Designing a nanobody against ribosome-binding factor A

The target is ribosome-binding factor A from Spirochaetota, a bacterial protein that helps the small ribosomal subunit mature. The site combines a helical face, the edge of a beta sheet and nearby loops, with both exposed hydrophobic side chains and charged ones.

Target sequence: MPELRLKKVETLLQQEISIMINTNKVKDPRVSTLISVFRAEVSKDLNYAKIYVSGMVEEEQIEKSVHALNHAAGFIQAMLRKRLRIKKIPRLSFFQDRSIEEGFIINKKIEGLIS

Starting nanobody: QVQLVETGGGSVQAGDSLTLSCAASERTSNLVMMGWYRQVPGKEREPVAALFNIVGITNYADSVEGRFTISRDNAKNTMYLRMSSLKPEDTAVYYCAAIYRITETRYRAYWGQGTQVTVSS

The two are predicted to dock like this:
Amino acid sequence: MPELRLKKVETLLQQEISIMINTNKVKDPRVSTLISVFRAEVSKDLNYAKIYVSGMVEEEQIEKSVHALNHAAGFIQAMLRKRLRIKKIPRLSFFQDRSIEEGFIINKKIEGLIS
Amino acid sequence: QVQLVETGGGSVQAGDSLTLSCAASERTSNLVMMGWYRQVPGKEREPVAALFNIVGITNYADSVEGRFTISRDNAKNTMYLRMSSLKPEDTAVYYCAAIYRITETRYRAYWGQGTQVTVSS
């Protein structure tokens, strides 16, 4: 099943890239260790992957991290080749994940910045 | 629907320890990340500690590294923040937050109501 193989690669990229970020393996101070990979989308031919990151930091810090991660994309791809036993590691592009929705507004104190 | 409830805040002296709890109302098999934020009146909310559930890694803001410890008890569906060597600058309202996966491409963030921590010299 090609769909199962693709999802396994996406899950593997999500996990391994998040580990690299959270253990400071990228070694760029613009990359926050308080973000992680939320989703990976891999093309059917495995030639490229879109990596969506987000976390519990301000949007500006996420943007800085995305810029630095794209600068380091070749390094990250090379590190993945060393760590993983799959034949092809796609080219990586990083994006801010913008799919996080706020839950119910129960605590008006926290939402005071919106008004 | 997930509700987060913080407890354990209070007034302490500098150098003391305090443990905050964050209980989630539902079991959280689709939990992505949990963490603690704090806010001093008139200042922006700042992250304190995060637990990345997918990879099992915890990380901290520089200002609390080595003094605070985040942990989770899955059986009780509760996250903790153990704060030691407290300083007056740790005085803030502390909020817990959690991010859950709703679908393959959608996530939702929930926040607690906050608990006050006051550290006197």

Numbering runs sequentially along each chain rather than following an antibody scheme. All complexes here are computer models, and every binding outcome is a prediction drawn from them, with nothing measured.

At the start, the binder's CDR1 lies against target F38 and M56, CDR2 reaches target I19 and N22, and CDR3 runs along the target loop from S99 to G103. Each step mutates the binder and is compared with the parent sequence, the best design so far. The parent changes only where stated.

The first step, Y107L/R108G, is predicted to bind worse. In CDR3, leucine still rests on target F38 and I100 but loses the tyrosine's hydrogen bonds to the target backbone. Glycine gives up the arginine's salt bridge with target E101 and may also loosen the loop. Either mutation could be responsible.

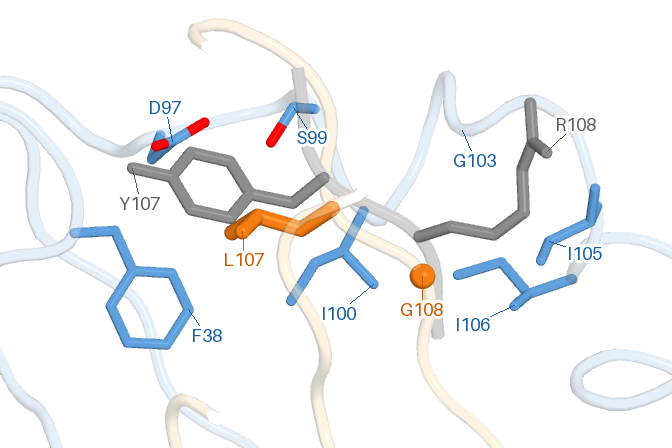
Y107L/R108G near target F38, S99, I100 and G103, with old side chains in gray, new ones in orange and target residues in blue. The close-ups each come from a single predicted structure, whose polar contacts are dashed; the text follows the consensus of the predictions, so the two can differ.

M33Y/F52Y/Y107F is predicted to be harmful. Binder Y52 adds hydrogen bonds to the backbone of target L34 and I35, but Y33 keeps only target M56, letting go of F38 and G55. Binder F107 lacks the hydroxyl that presumably bonded to the backbone of target F38. New hydrogen bonds in one place need not repay losses elsewhere.

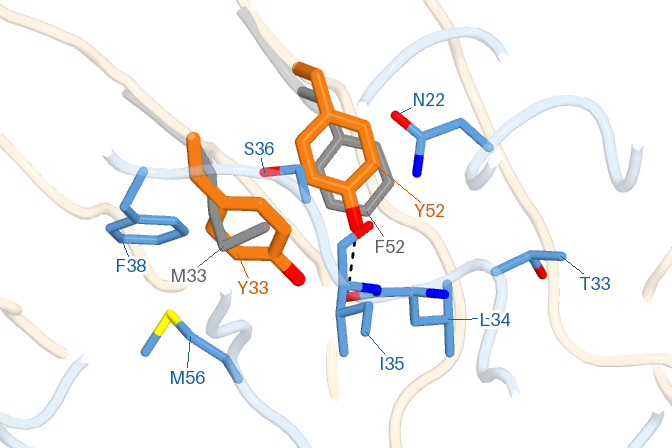
F52Y and M33Y with target N22, L34, I35, S36, F38 and M56.

With I54V/I99A/Y107W, predicted binding is worse. Binder I54 only grazes target Q14 and Q15, and valine makes no lasting contact. Alanine is too short to reach target F38 as binder I99 does. Tryptophan covers target F38 and I100 but loses the tyrosine's hydrogen bonds.

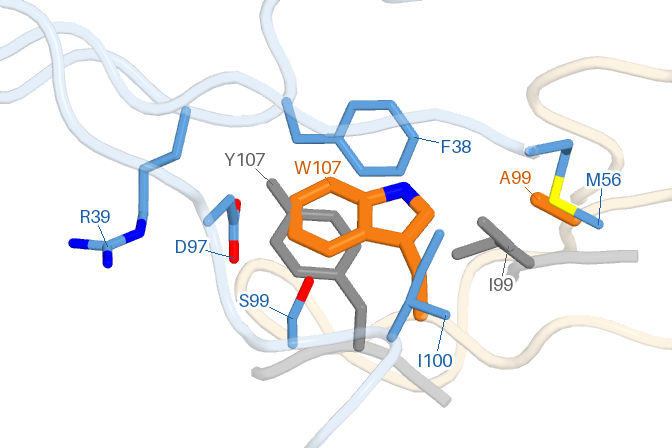
Y107W and I99A with target F38, R39, S99 and I100.

G35S/I54G/T105S is also predicted to bind worse. Binder S35, like glycine, hardly meets target M56, and G54 has no side chain to offer. Binder S105 keeps the backbone hydrogen bond to target S99 but, lacking threonine's methyl group, no longer leans on target R39. CDR1 loses packing too.

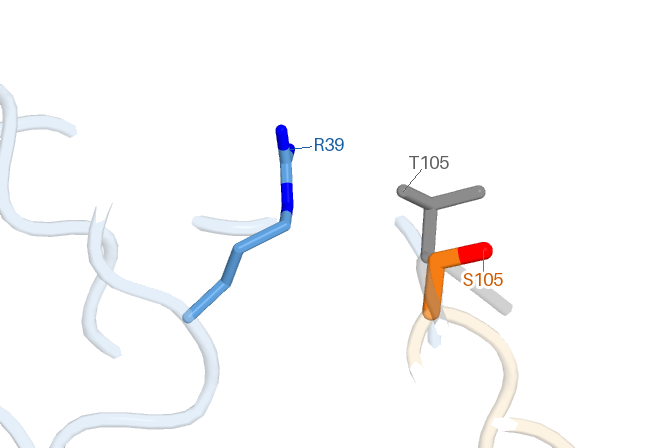
T105S beside target R39.

R101K leaves predicted binding about the same. This CDR3 arginine only brushes target Q14 and F38, and lysine keeps its charge without making a steady contact. In this parent, there seems to be little to lose here.

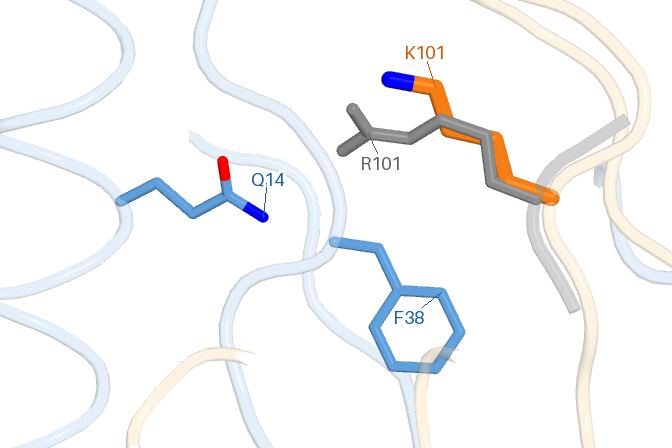
R101K near target Q14 and F38.

The model predicts that G35E/N59Y/E104L binds far worse. Binder Y59 trades asparagine's hydrogen bonds to the backbone of target N22 and T33 for packing on L34. Leucine removes binder E104's salt bridge with target K7. Glutamate puts a charge against hydrophobic target M56, while binder M33 and Y37 lose touch with that residue. All three could contribute.

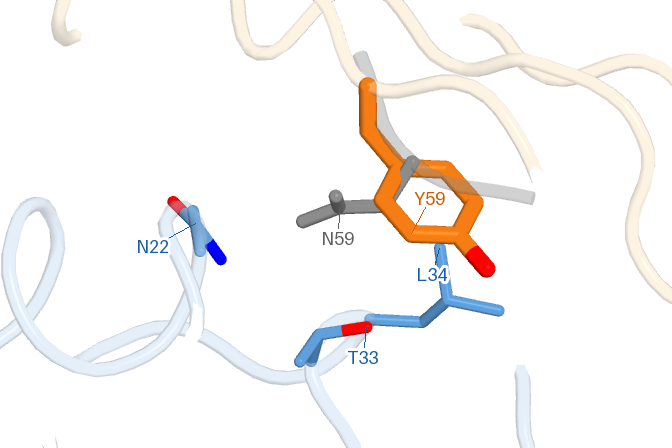
N59Y with target N22, T33 and L34.

A109K is predicted to bind better and becomes the parent sequence. This CDR3 position keeps its backbone hydrogen bonds to target E101 and G103. Elsewhere, binder P47 and A50 gain contact with target M56, while binder Y37 loses a hydrogen bond to target V57. A positive charge may suit this acidic loop, but no new salt bridge appears, so the contacts do not fully explain the gain.

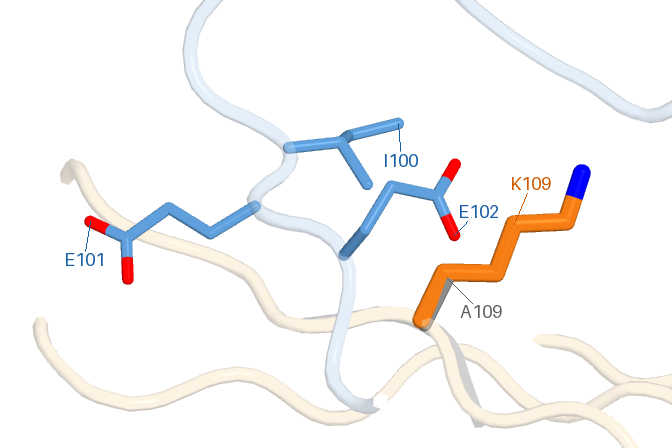
A109K beside target I100, E101 and E102.

A50I/R106P is predicted to be harmful, and the binder shifts on the target. In CDR2, I50 touches target L34 where alanine touched M56. Proline lies against target S99 and G103 but cannot replace arginine's salt bridge with target E101. The neighboring binder T105 loses its hydrogen bond to target S99, perhaps because proline constrains the backbone.

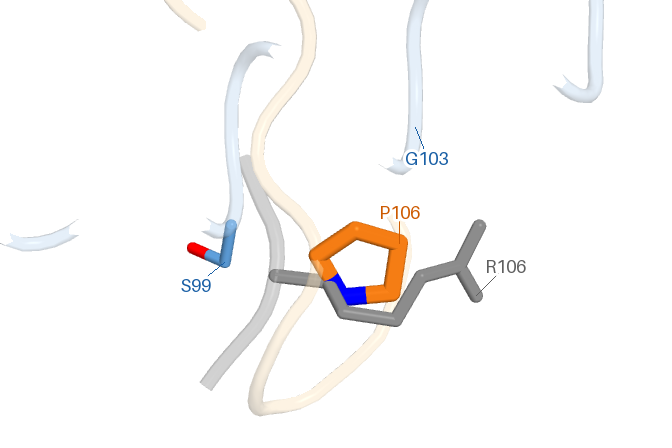
R106P with target S99 and G103, the old binder superimposed on the new model.

For N59L/T105H/K109A, the prediction is essentially unchanged. Binder L59 keeps packing on target T33 without asparagine's hydrogen bonds, H105 scarcely reaches target R39 or S99, and A109 loses the backbone pairing. The binder repositions, bringing its Y37, A97 and A109 onto target F104, which may offset these losses.

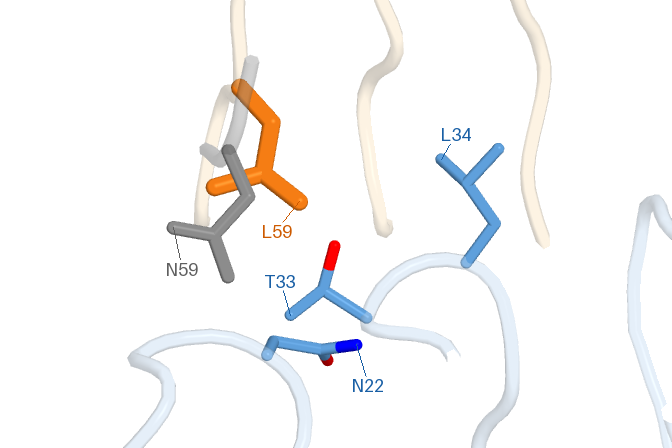
N59L with target N22, T33 and L34.

M33R/K109G/Y110F is predicted to bind far worse. No reliable arrangement of the complex emerges, so the new contacts cannot be read. Plausibly, arginine is poorly suited to methionine's hydrophobic place by target F38 and M56, and glycine loosens the CDR3 backbone that pairs with target E101 and G103.

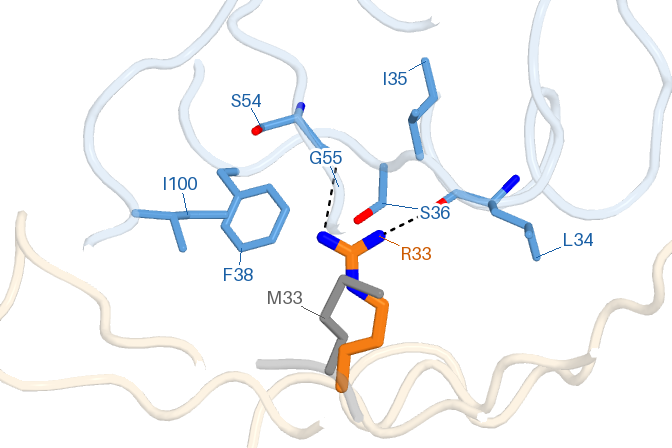
M33R with target L34, S36, F38 and G55.

G35R/K109S/Y110D is likewise predicted to be very harmful. Binder S109 preserves the backbone hydrogen bonds, but D110 nearly loses tyrosine's contact with target G103. Together they make CDR3 more negative beside an acidic loop. Binder R35 brings a bulky, charged group onto target M56, and binder M33 loses its contact there.

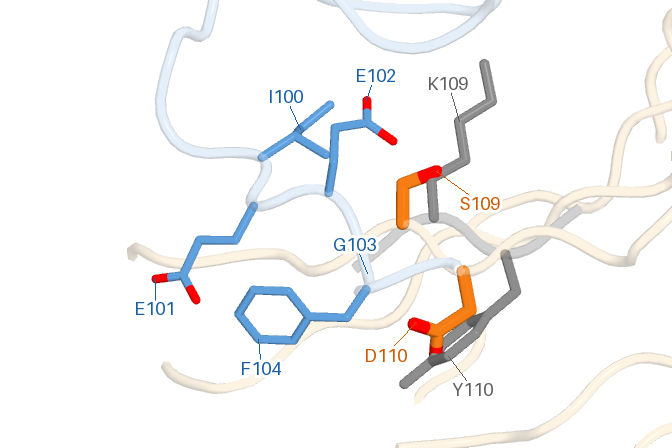
K109S and Y110D along the target loop from I100 to F104.

I54F/Y107L is predicted to bind better, and both mutations enter the parent sequence. Where isoleucine made only glancing contact, the larger ring of binder F54 settles against target Q14, S36, V37 and F38. Binder L107 loses the hydrogen bond to target F38 but retains its packing and its backbone pairing with target S99 and E101. Y107L also appeared in the first step, so R108G may have been the liability there, although the backgrounds differ.

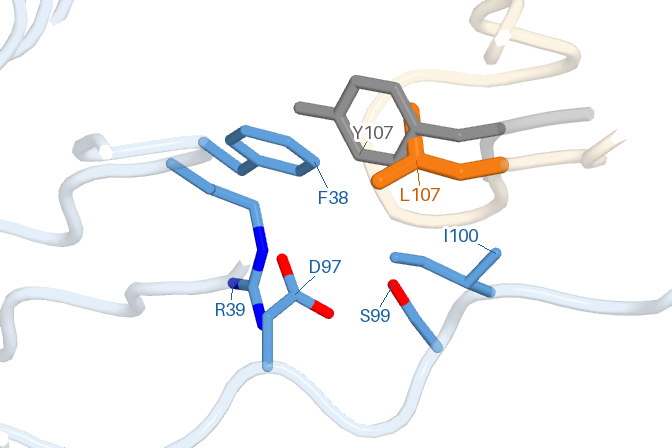
Y107L with target F38, R39, S99 and I100.

G35L/I99M/E104K gives worse predicted binding. Binder L35 reaches target L34 and M56, and M99 spreads over target F38, G55, M56 and I100. However, binder Y37 and P47 lose target M56, and reversing the charge of binder E104 breaks its salt bridge with target K7. Added packing at the mutated positions does not guarantee a better interface.

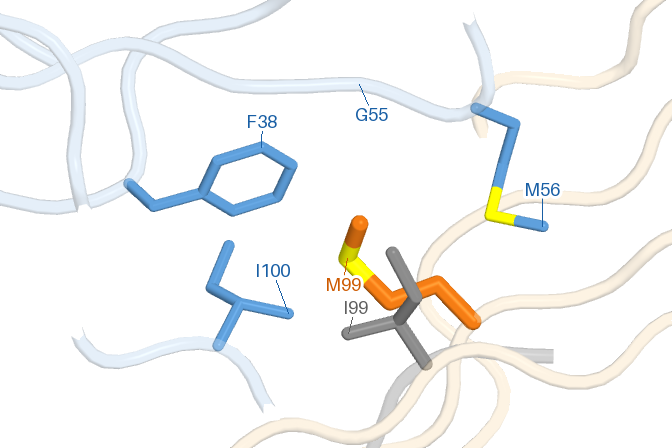
I99M with target F38, G55, M56 and I100.

V32W/F52N/I102L is predicted to be helpful, and all three mutations are carried forward. In CDR1, tryptophan extends valine's contact with target F38 to S36 and S54. In CDR2, asparagine replaces phenylalanine's packing with hydrogen bonds to target N22 and S36, a sensible match for those polar side chains. Binder L102 only skims target E101. The first two look more influential, but none is tested alone.

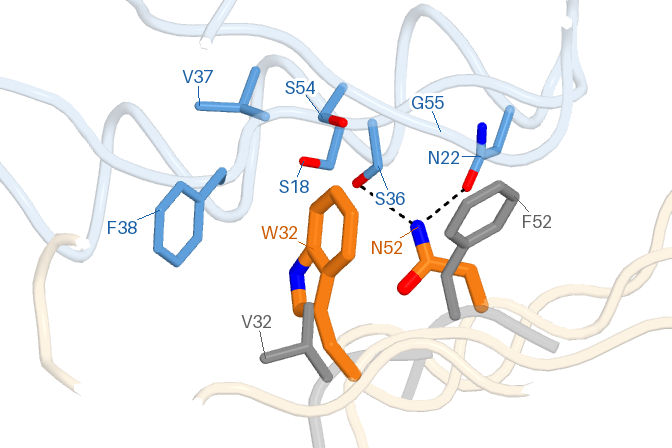
F52N and V32W with target N22, S36, F38 and S54.

W32F is predicted to be harmless, with no clear gain, so tryptophan stays. Phenylalanine covers the same target S36, F38 and S54 and adds V37. Either aromatic ring appears able to cover this part of the sheet.

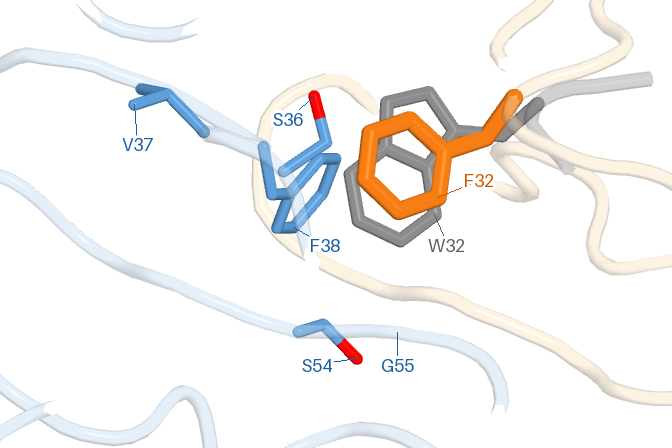
W32F with target S36, V37, F38 and S54.

V55I/K109F/Y110R is predicted to bind worse. Binder I55 moves along the target helix, leaving Q15 for S18 and N22 while keeping I19. In CDR3, F109 and R110 make no lasting contact, so the backbone pairing with target E101 and G103 disappears, and binder E104 loses its salt bridge to target K7. This loosening of CDR3 is the likelier cause.

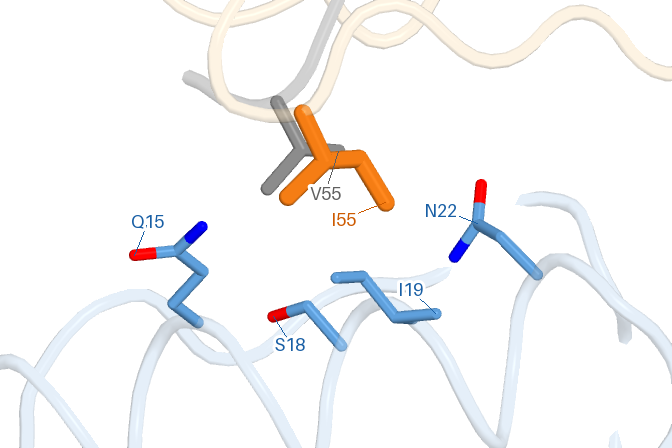
V55I with target Q15, S18, I19 and N22.

F54L makes little difference to predicted binding, and phenylalanine is retained. In the current parent, binder F54 rests on target Q14 and Q15, while leucine keeps only Q14. A sizable hydrophobic side chain seems sufficient, without needing to be aromatic.

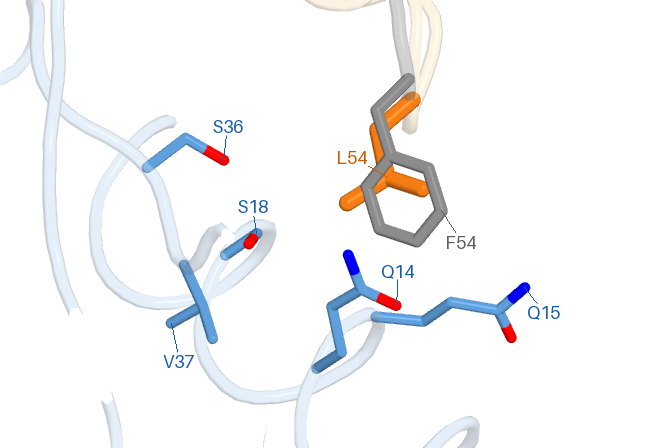
F54L with target Q14, Q15, S18 and V37.

The prediction for A50F/A97G/R101Q is worse binding. Like isoleucine earlier, binder F50 contacts target L34 instead of M56, and binder N59 loses contacts with target T33. Binder G97 remains marginal at target M56. In this parent, binder R101 hydrogen bonds to the backbone of target F38, and glutamine keeps only the packing there.

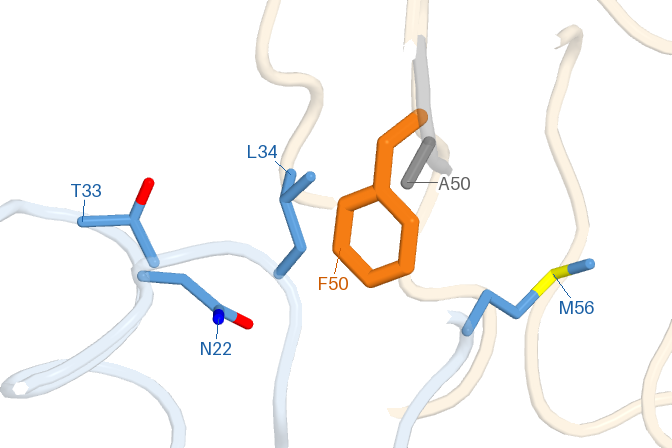
A50F with target N22, T33, L34 and M56.

W32I/I99H/R101Y is predicted to be harmful. Binder I32 keeps target F38 but loses S36 and S54, much like the original valine. Binder H99 exchanges hydrophobic contacts with target M56 and I100 for F38, and Y101 lacks arginine's hydrogen bond to the target backbone. Extra packing by binder M33 evidently does not compensate.

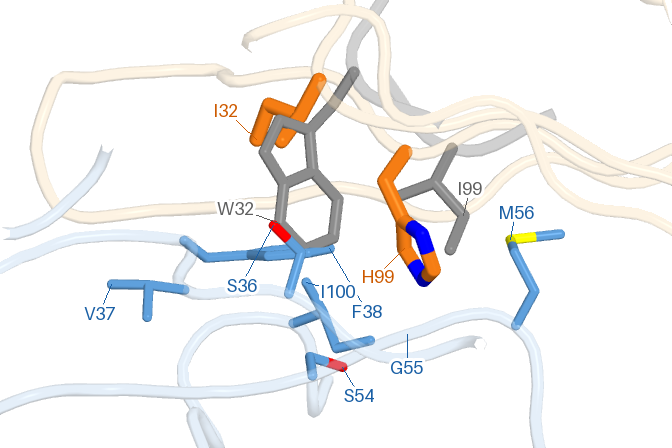
I99H and W32I with target S36, F38, S54, M56 and I100.

The best design overall carries V32W/F52N/I54F/I102L/Y107L/A109K. It is predicted to bind far better than the starting nanobody, and its interface is modeled with confidence.

Final nanobody: QVQLVETGGGSVQAGDSLTLSCAASERTSNLWMMGWYRQVPGKEREPVAALNNFVGITNYADSVEGRFTISRDNAKNTMYLRMSSLKPEDTAVYYCAAIYRLTETRLRKYWGQGTQVTVSS

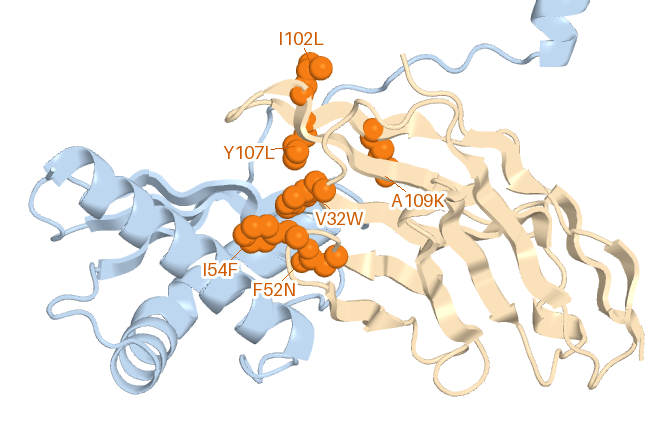
The final complex, with the target in pale blue, the binder in pale orange and side chains changed from the start as orange spheres.

The predictions favor a binder that covers target F38, M56 and I100 with largely hydrophobic side chains: an aromatic ring at binder position 32, supported by M33, Y37, I99 and L107. Along the target helix, they favor phenylalanine or leucine at binder position 54, with V55 and I57 against target I19. Binder N52 and N59 supply hydrogen bonds around target N22, T33 and S36, and binder R101 bonds to the backbone of target F38.

For CDR3, the favored arrangement pairs its backbone with target S99, E101 and G103 and matches the nearby charges. Binder R106 and R108 meet target E101, binder E104 meets target K7, and lysine is preferred to alanine at binder position 109 in a direct comparison.

The predictions argue against enlarging binder G35 or A50, replacing M33 or Y110, removing the salt bridges, and putting glycine or proline into the CDR3 stretch that follows the target loop. These warnings come from mutations made in combination, so each is a suspected liability rather than an isolated effect.